The binder covered a largely nonpolar surface on a mobilization protein from Pseudomonadota: one face of a helix, the loop that follows it, and part of the C-terminal helix, with lysines at the edges. The starting design was a 66-residue minibinder that laid two helices across this surface. Every structure and binding effect described here came from computation rather than measurement.

Target sequence: MASEKLTKLEQQQAELQRKQDKIKAKIRAIKSKEQAEKRKKATHYKVLLGSFALRSFIDCGELPLVSAEQLRKFINDDKKFDELKSFIDDEIKKGKS

Starting design: QRRYSAAQRIEVAEMLRPYQRARRAIYERIRRALASGGSSSEEVIKLRLLLEFIDDYFDYYLRNAQ

The two are predicted to dock like this:
């Protein structure tokens, strides 16, 4: 009777531990996927901005500084412009710290 | 693995010199900015970002020119 109750509690603890481990694995997978998507977006933005800068240099002999006016001239999409400006601002903040 | 068509080889060769000239111009502006300010000025940070951006683009271009 007491031994049977202890065994049942130990089985419940093992089951809860498995559920906890499963949740932790899901959390790690979600965080990993979010970081991978963030890196993929950052790489895309850097390549796009690099192509803009190099094209401006080829076409005009000018080396643009990353600025809102020059970026808006290159980007015809308000949503994309906002994303790229936010990315540039974040990268500048990383460089200042 | 990298296989270039004749048109792609011409495009790569044509982009190399502009790319090298752009890098040199950025380095020169960084040098001037450092002489007048400091390594943490916003202009120097922006110029270092531009250098990173064109390097990343050129590496991407070479890797995906096939």
């Amino acid at each position: 009777m007491a031994s049977e109750k202890l065994t049942k509690l130990e089985q419940q603890q093992a089951e809860l531990q498995r559920k906890q481990d499963k949740i932790k694995a899901k959390i790690r997978a979600i965080k990993s996927k979010e970081q991978a998507e963030k890196r993929k977006k950052a790489t895309h933005y850097k390549v796009l901005l690099g192509s803009f800068a190099l094209r401006s240099f080829i076409d005009c002999g000018e080396l643009p500084l990353v600025s809102a006016e020059q970026l808006r001239k290159f980007i015809n999409d308000d949503k994309k412009f906002d994303e790229l400006k936010s990315f540039i601002d974040d990268e500048i903040k990383k460089g200042k710290s | 693995q990298r296989r270039y068509s004749a048109a792609q080889r011409i495009e790569v060769a044509e982009m190399l010199r502009p790319y090298q000239r752009a890098r040199r111009a950025i380095y020169e502006r960084i040098r001037r900015a450092l002489a007048s300010g400091g390594s943490s000025s916003e202009e120097v940070i922006k110029l270092r970002l531009l250098l990173e951006f064109i390097d990343d683009y050129f590496d991407y271009y070479l890797r995906n020119a096939q």

Each candidate added mutations to the working design, the best binder so far, and was compared with it. Mutations always refer to the binder.

## Candidate 1: R29→D and L50→F

The binder's R29 grazed target L63, while its L50 rested against L65 in the same target loop. Changing them to aspartate and phenylalanine ranked far worse, and the starting design stayed.

The model found no convincing way to dock this candidate. A rigid ring may have crowded the loop, but the charge reversal at position 29 could also have been responsible.

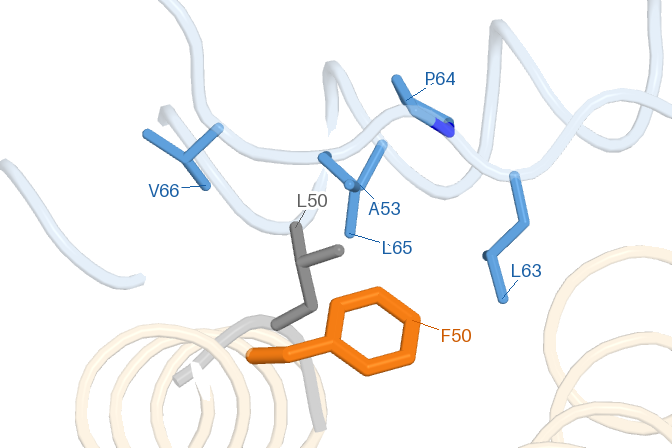
L50→F laid onto the earlier design's pose, with the old side chain in gray, the new one in orange, and target A53 and L63 to V66 in blue. The close-ups each come from a single predicted structure, whose polar contacts are dashed; the text goes by what most predictions agree on, which may be fewer bonds.

## Candidate 2: V12→I and Y57→G

Binder V12 had no steady contact with the target, whereas Y57 lay across target V47, G50, S51 and L54. With isoleucine and glycine in their places, the candidate scored far below the working design and was dropped.

No reliable pose emerged. Glycine removed a broad contact and tends to loosen helices, while isoleucine might have disturbed the binder's own packing. The pair could not separate these possibilities.

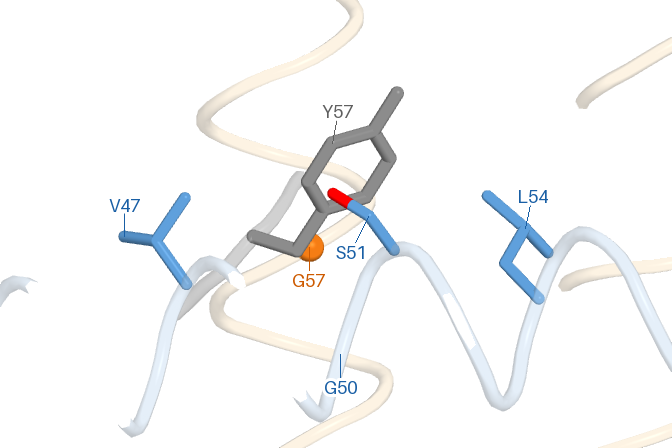
Y57→G beside target V47, G50, S51 and L54.

## Candidate 3: E42→A, L50→M and I54→T

Binder E42 formed a salt bridge with target K96, L50 touched target L65, and I54 sat against target G50. Mutating all three was expected to hurt badly, so none was kept.

The binder's placement became uncertain. Alanine cannot form a salt bridge, methionine is more flexible than leucine, and threonine is smaller and more polar than isoleucine. Any of these could have mattered.

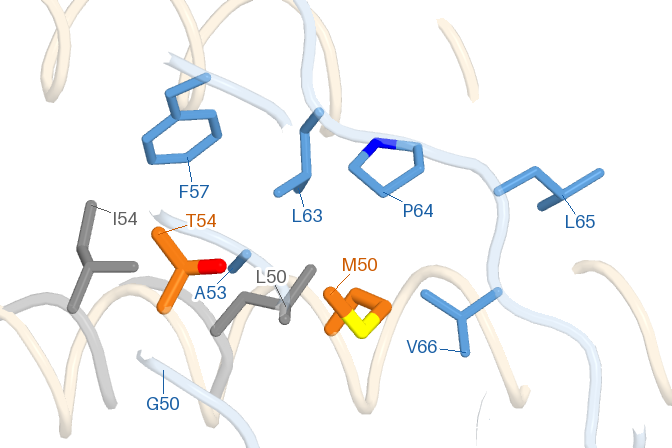
L50→M and I54→T near target G50, A53, F57 and L63 to V66.

## Candidate 4: S40→K, D56→A and Y57→G

S40, in the binder's loop, had no regular partner. D56 leaned on target K46, and Y57 covered target V47, G50, S51 and L54. This combination ranked better and became the working design.

K40 made hydrogen bonds to the backbone of target G95 and S97. A56 packed against target K46 and V47, G57 only brushed the helix, and the binder's I54 gained contact with target L54. Lysine's reach and alanine's helix-friendly methyl group may have helped, though no mutation was isolated. Since Y57→G also appeared in candidate 2, its effect seemed to depend on the accompanying mutations.

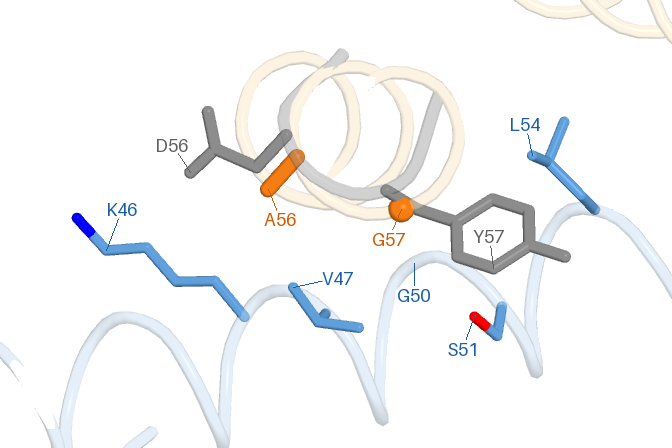
Y57→G and D56→A beside target K46, V47, G50, S51 and L54.

## Candidate 5: L50→F, F53→M and A56→I

In the working design, L50 touched target L63, F53 nestled among target K46, L49, V66 and F87, and A56 met target K46 and V47. By the model, the triple mutant was much less likely to bind, and it was set aside.

It had no dependable pose. Losing the ring at 53 may have left a gap, while larger residues at 50 and 56 may have held the helices apart.

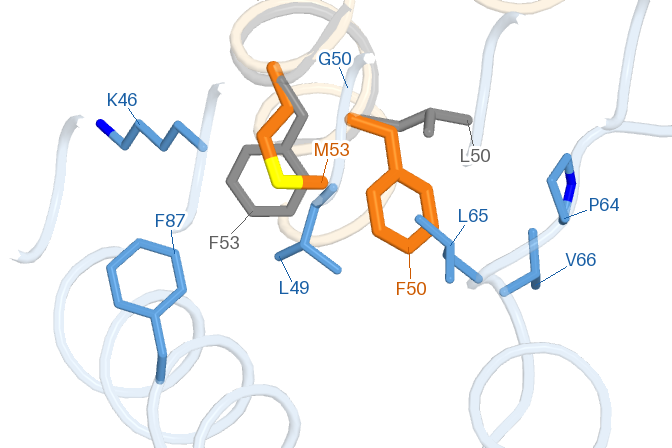
F53→M and L50→F among target K46, L49, G50, P64 to V66 and F87.

## Candidate 6: K46→P

The binder's K46, in its second helix, lay against target L65 and I92. Proline there scored far below lysine, which was retained.

The model could no longer place the binder with confidence. Proline lacks the backbone hydrogen that a helix needs for hydrogen bonding, so it probably distorted this helix as well as removing lysine's long side chain.

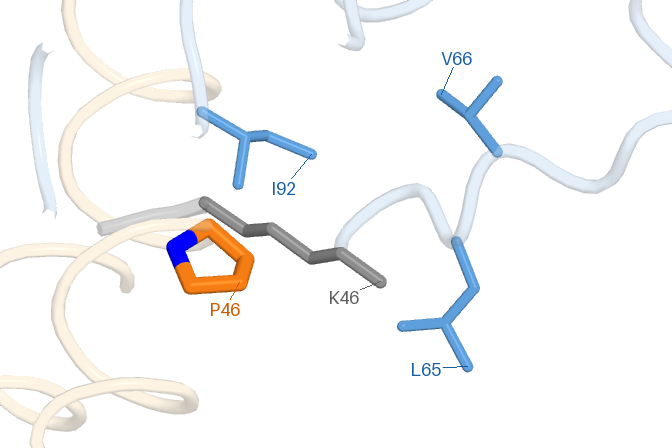
Binder K46→P near target L65, V66 and I92.

## Candidate 7: K40→D, L49→H and G57→T

Binder K40 hydrogen-bonded to the backbone of target G95 and S97, binder L49 packed against target E91 and I92, and G57 skimmed target V47, G50 and S51. The three replacements together ranked far worse and were discarded.

No trustworthy complex was predicted. Aspartate cannot donate lysine's hydrogen bonds, histidine made a nonpolar contact more polar, and threonine added a branch close to the target helix. Their separate effects remained unknown.

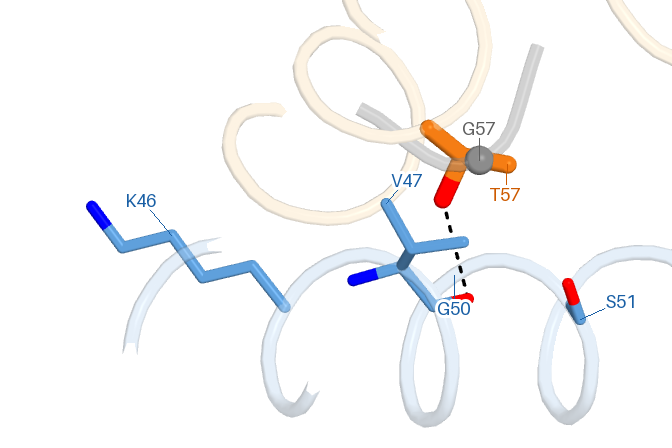
G57→T facing target K46, V47, G50 and S51.

## Candidate 8: L49→Y

The binder's L49, resting on target E91 and I92, was changed on its own to tyrosine. This was expected to hurt substantially, and leucine stayed.

The candidate found no settled position on the target. Together with the histidine in candidate 7, this suggested that a flat, partly polar ring fitted the spot less well than a compact aliphatic side chain.

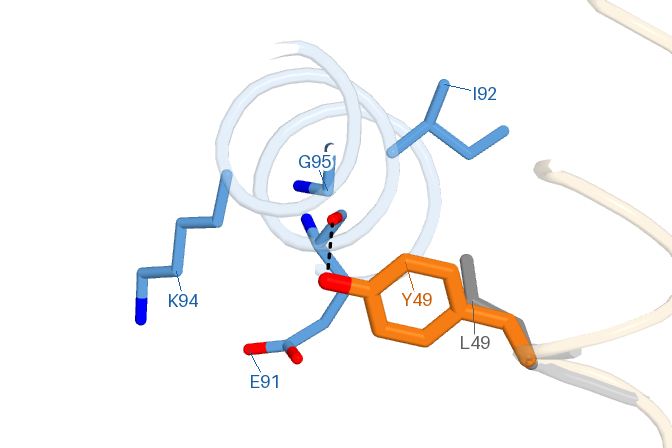
Binder L49→Y beside target E91, I92, K94 and G95.

## Candidate 9: L50→A

Binder L50, which contacted target L63, was trimmed to alanine. The model judged the candidate far less likely to bind, leaving the working design unchanged.

Again the docking was unresolved, but here position 50 alone was responsible. Candidates carrying phenylalanine or methionine there had also fared poorly, albeit with other mutations. Leucine's particular shape may have filled the space by the target loop or supported the binder's own fold.

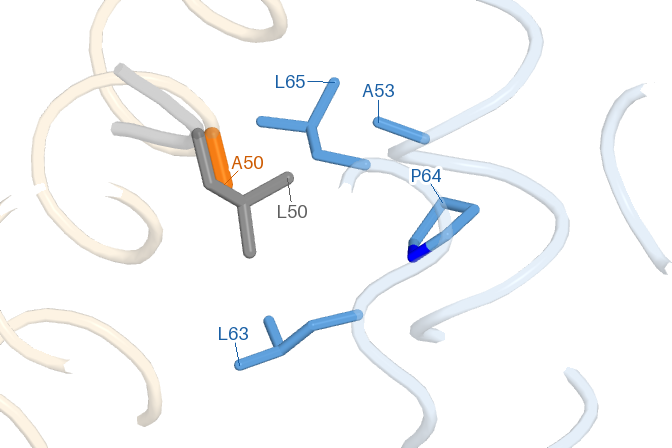
L50→A near target A53, L63, P64 and L65.

## Candidate 10: P18→Y

P18, in the binder's first helix, touched target I58. Tyrosine scored above proline, and this candidate took over as the working design.

Y18 kept the contact with target I58 and also reached target F57, while binder A22 picked up target L63. The ring probably helped by covering more of this nonpolar patch, and removing a proline may have steadied the helix.

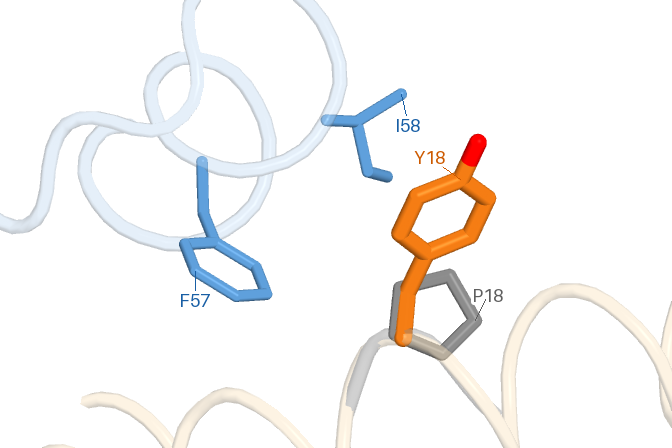
P18→Y beside target F57 and I58.

## Candidate 11: A25→P, I45→Q and I54→M

Binder A25 lightly touched target L63, I45 packed against target I92, G95 and K96, and I54 met target L54. With all three mutated, the candidate ranked far below the working design and went no further.

Its pose could not be pinned down. Proline may have bent the first helix, glutamine put a polar group into a nonpolar contact, and methionine changed the shape at 54. None could be blamed individually.

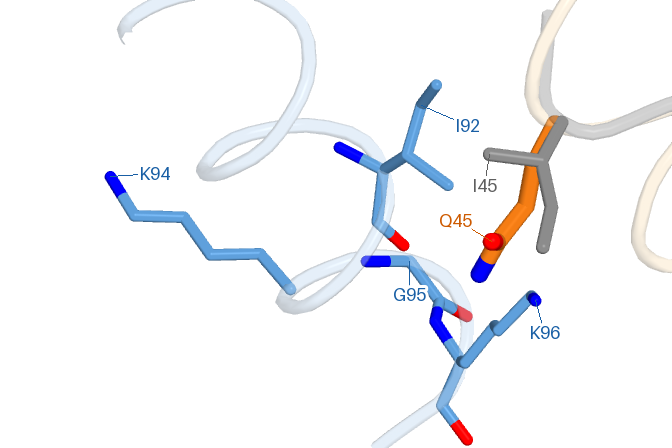
I45→Q laid onto the earlier design's pose, near target I92, K94, G95 and K96.

## Candidate 12: R21→L and I26→F

The binder's R21 lay along target F57, and its I26 sat against target L63. Swapping in leucine and phenylalanine was expected to hurt a great deal, so both original residues remained.

The model offered no credible arrangement of the pair of proteins. Arginine can lie favorably over an aromatic ring, and phenylalanine may have been too bulky at 26. Either way, greasy replacements were not automatically suited to a greasy patch.

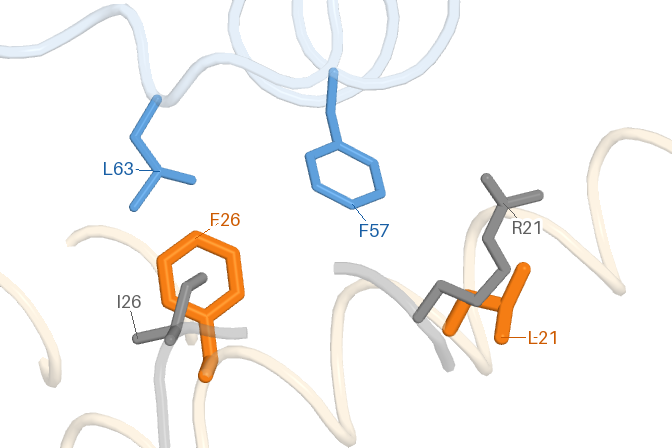
I26→F and R21→L near target F57 and L63.

## Candidate 13: R29→Q, L50→M and Y60→R

By now, binder R29 hydrogen-bonded to the backbone of target L63. L50 only grazed target A53, L63, P64 and V66, and Y60 covered target V47. The mutated candidate scored far below the working design and was not adopted.

No well-defined complex resulted. Another change to L50 was a plausible cause, but glutamine also shortened the reach of position 29, and arginine put a charge beside a valine.

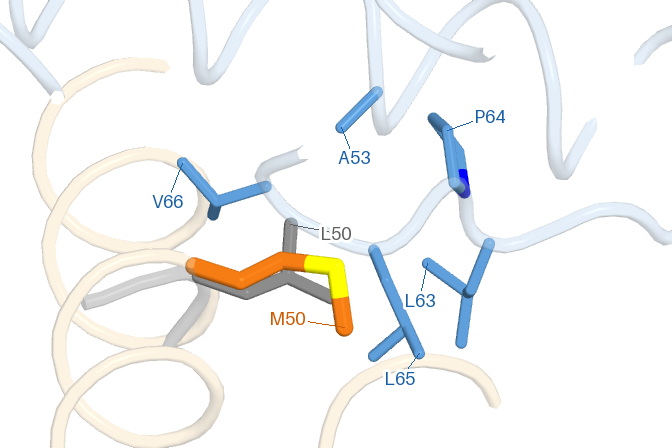
L50→M laid onto the earlier design's pose, near target A53 and L63 to V66.

## Candidate 14: E42→D, F53→V and F58→R

Binder E42 paired with target K96, F53 packed among target K46, L49, V66 and F87, and F58 just reached target L54. This set ranked far worse and was left behind.

D42 preserved the salt bridge but lost the packing against target K96. V53 touched target K46, L49 and G50 but no longer V66 or F87, and R58 had no steady partner. Elsewhere, binder L49 lost target I92 and binder E52 stopped packing on target K46, although binder Y19, L50 and I54 gained contacts. The smaller side chain at 53 was a likely contributor, but it was not tested alone.

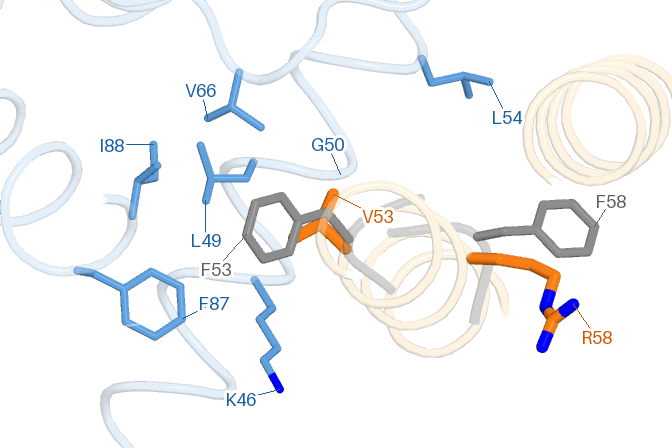
F53→V and F58→R among target K46, L49, G50, L54, V66, F87 and I88.

## Candidate 15: A25→I and K46→R

Binder A25 made only glancing contact with target L63, while binder K46 packed against target V66 and I92. With isoleucine and arginine, the candidate was more likely to bind, by the model, and became the working design.

I25 packed against both F57 and L63 on the target. R46 kept lysine's contacts and added a hydrogen bond to the backbone of target V66. Fuller nonpolar packing and the extra polar anchor were both plausible benefits, and the credit could not be divided.

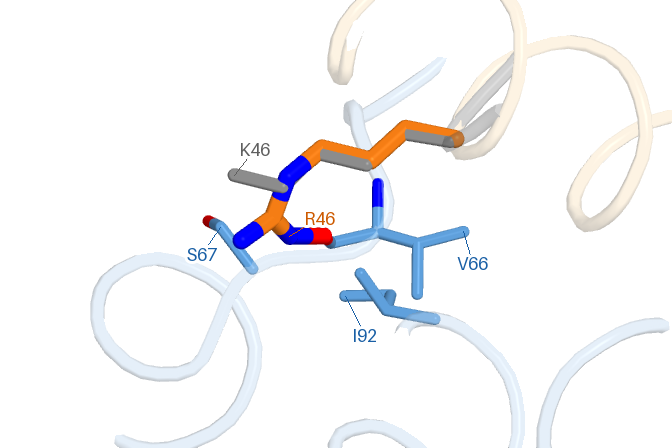
Binder K46→R beside target V66, S67 and I92.

## Candidate 16: Q1→N and I54→V

Q1, at the binder's tip, had no lasting target contact, and I54 rested on target L54. Asparagine and valine ranked about level with the working design, which stayed in place.

N1 remained free, V54 still reached target L54, and binder M15 gained contact with that residue too. Valine apparently preserved enough of isoleucine's branched, nonpolar shape.

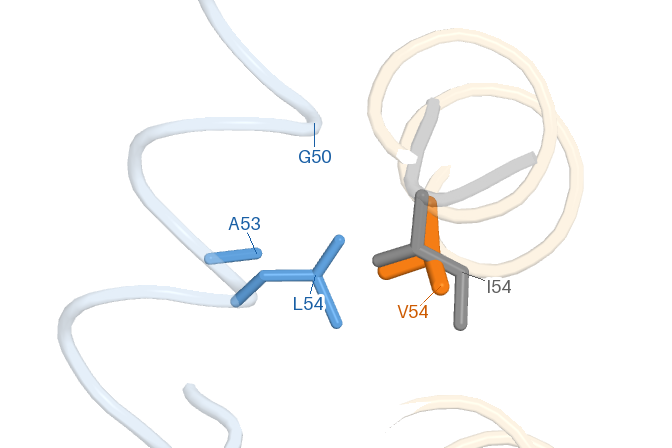
I54→V near target G50, A53 and L54.

## Candidate 17: G37→H

G37, at the end of the binder's first helix, made no steady contact with the target. Histidine was expected neither to help nor to hurt appreciably, and it was not carried forward.

H37 found no partner either, which probably explained the lack of change.

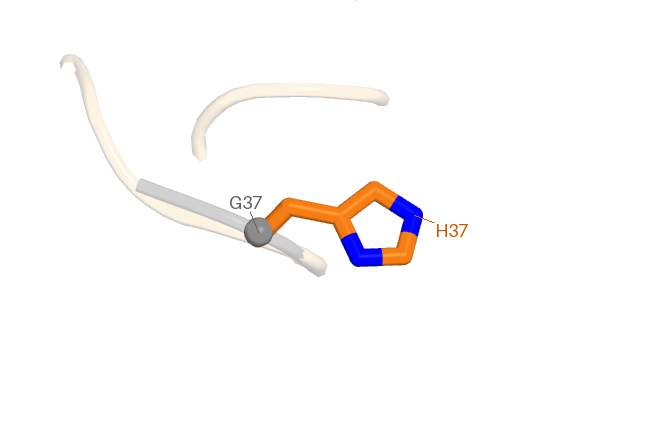
G37→H, with no target residue close enough to be drawn.

## What the predictions favored

Candidate 15 was the best design overall and ranked far better than the start. It carried P18→Y, A25→I, S40→K, K46→R, D56→A and Y57→G, and its interface was predicted with confidence.

Final design: QRRYSAAQRIEVAEMLRYYQRARRIIYERIRRALASGGSKSEEVIRLRLLLEFIDAGFDYYLRNAQ

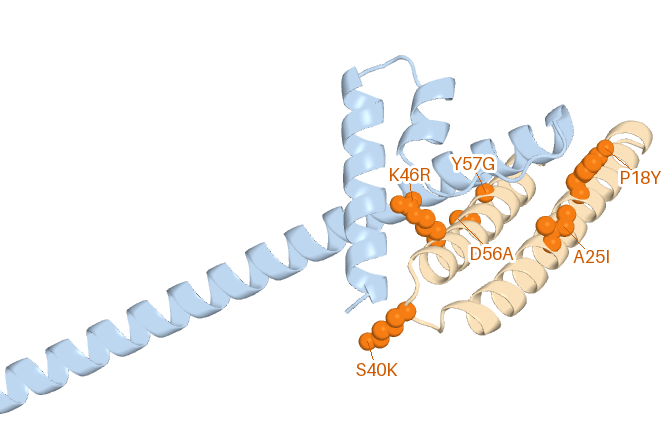
The whole final complex, with the target in pale blue, the binder in pale orange, and side chains that differ from the start as orange spheres.

On the binder's first helix, the predictions favored broad coverage of target F57, I58 and L63. That meant an aromatic ring at 18 and aliphatic side chains at 25 and 26, with R21 lying along target F57.

On the second helix, they favored aliphatic I45 and L49 against target I92, and a ring at 53 reaching target V66 and F87. Leucine was preferred at 50 despite its light contacts, and either isoleucine or valine suited 54. Small residues at 56 and 57 worked in combination with K40, while Y60 covered target V47.

Polar anchors surrounded this core. Binder K40 and R46 bonded to the target backbone at S97 and V66, and binder E42 and E52 formed salt bridges with target K96 and K46.

The clearest changes to avoid, each tested alone, were proline at binder position 46, tyrosine at 49 and alanine at 50. With less certainty, since they came in combinations, the predictions also disfavored losing the ring at 53, putting proline at 25, and placing polar side chains at 45 or 54.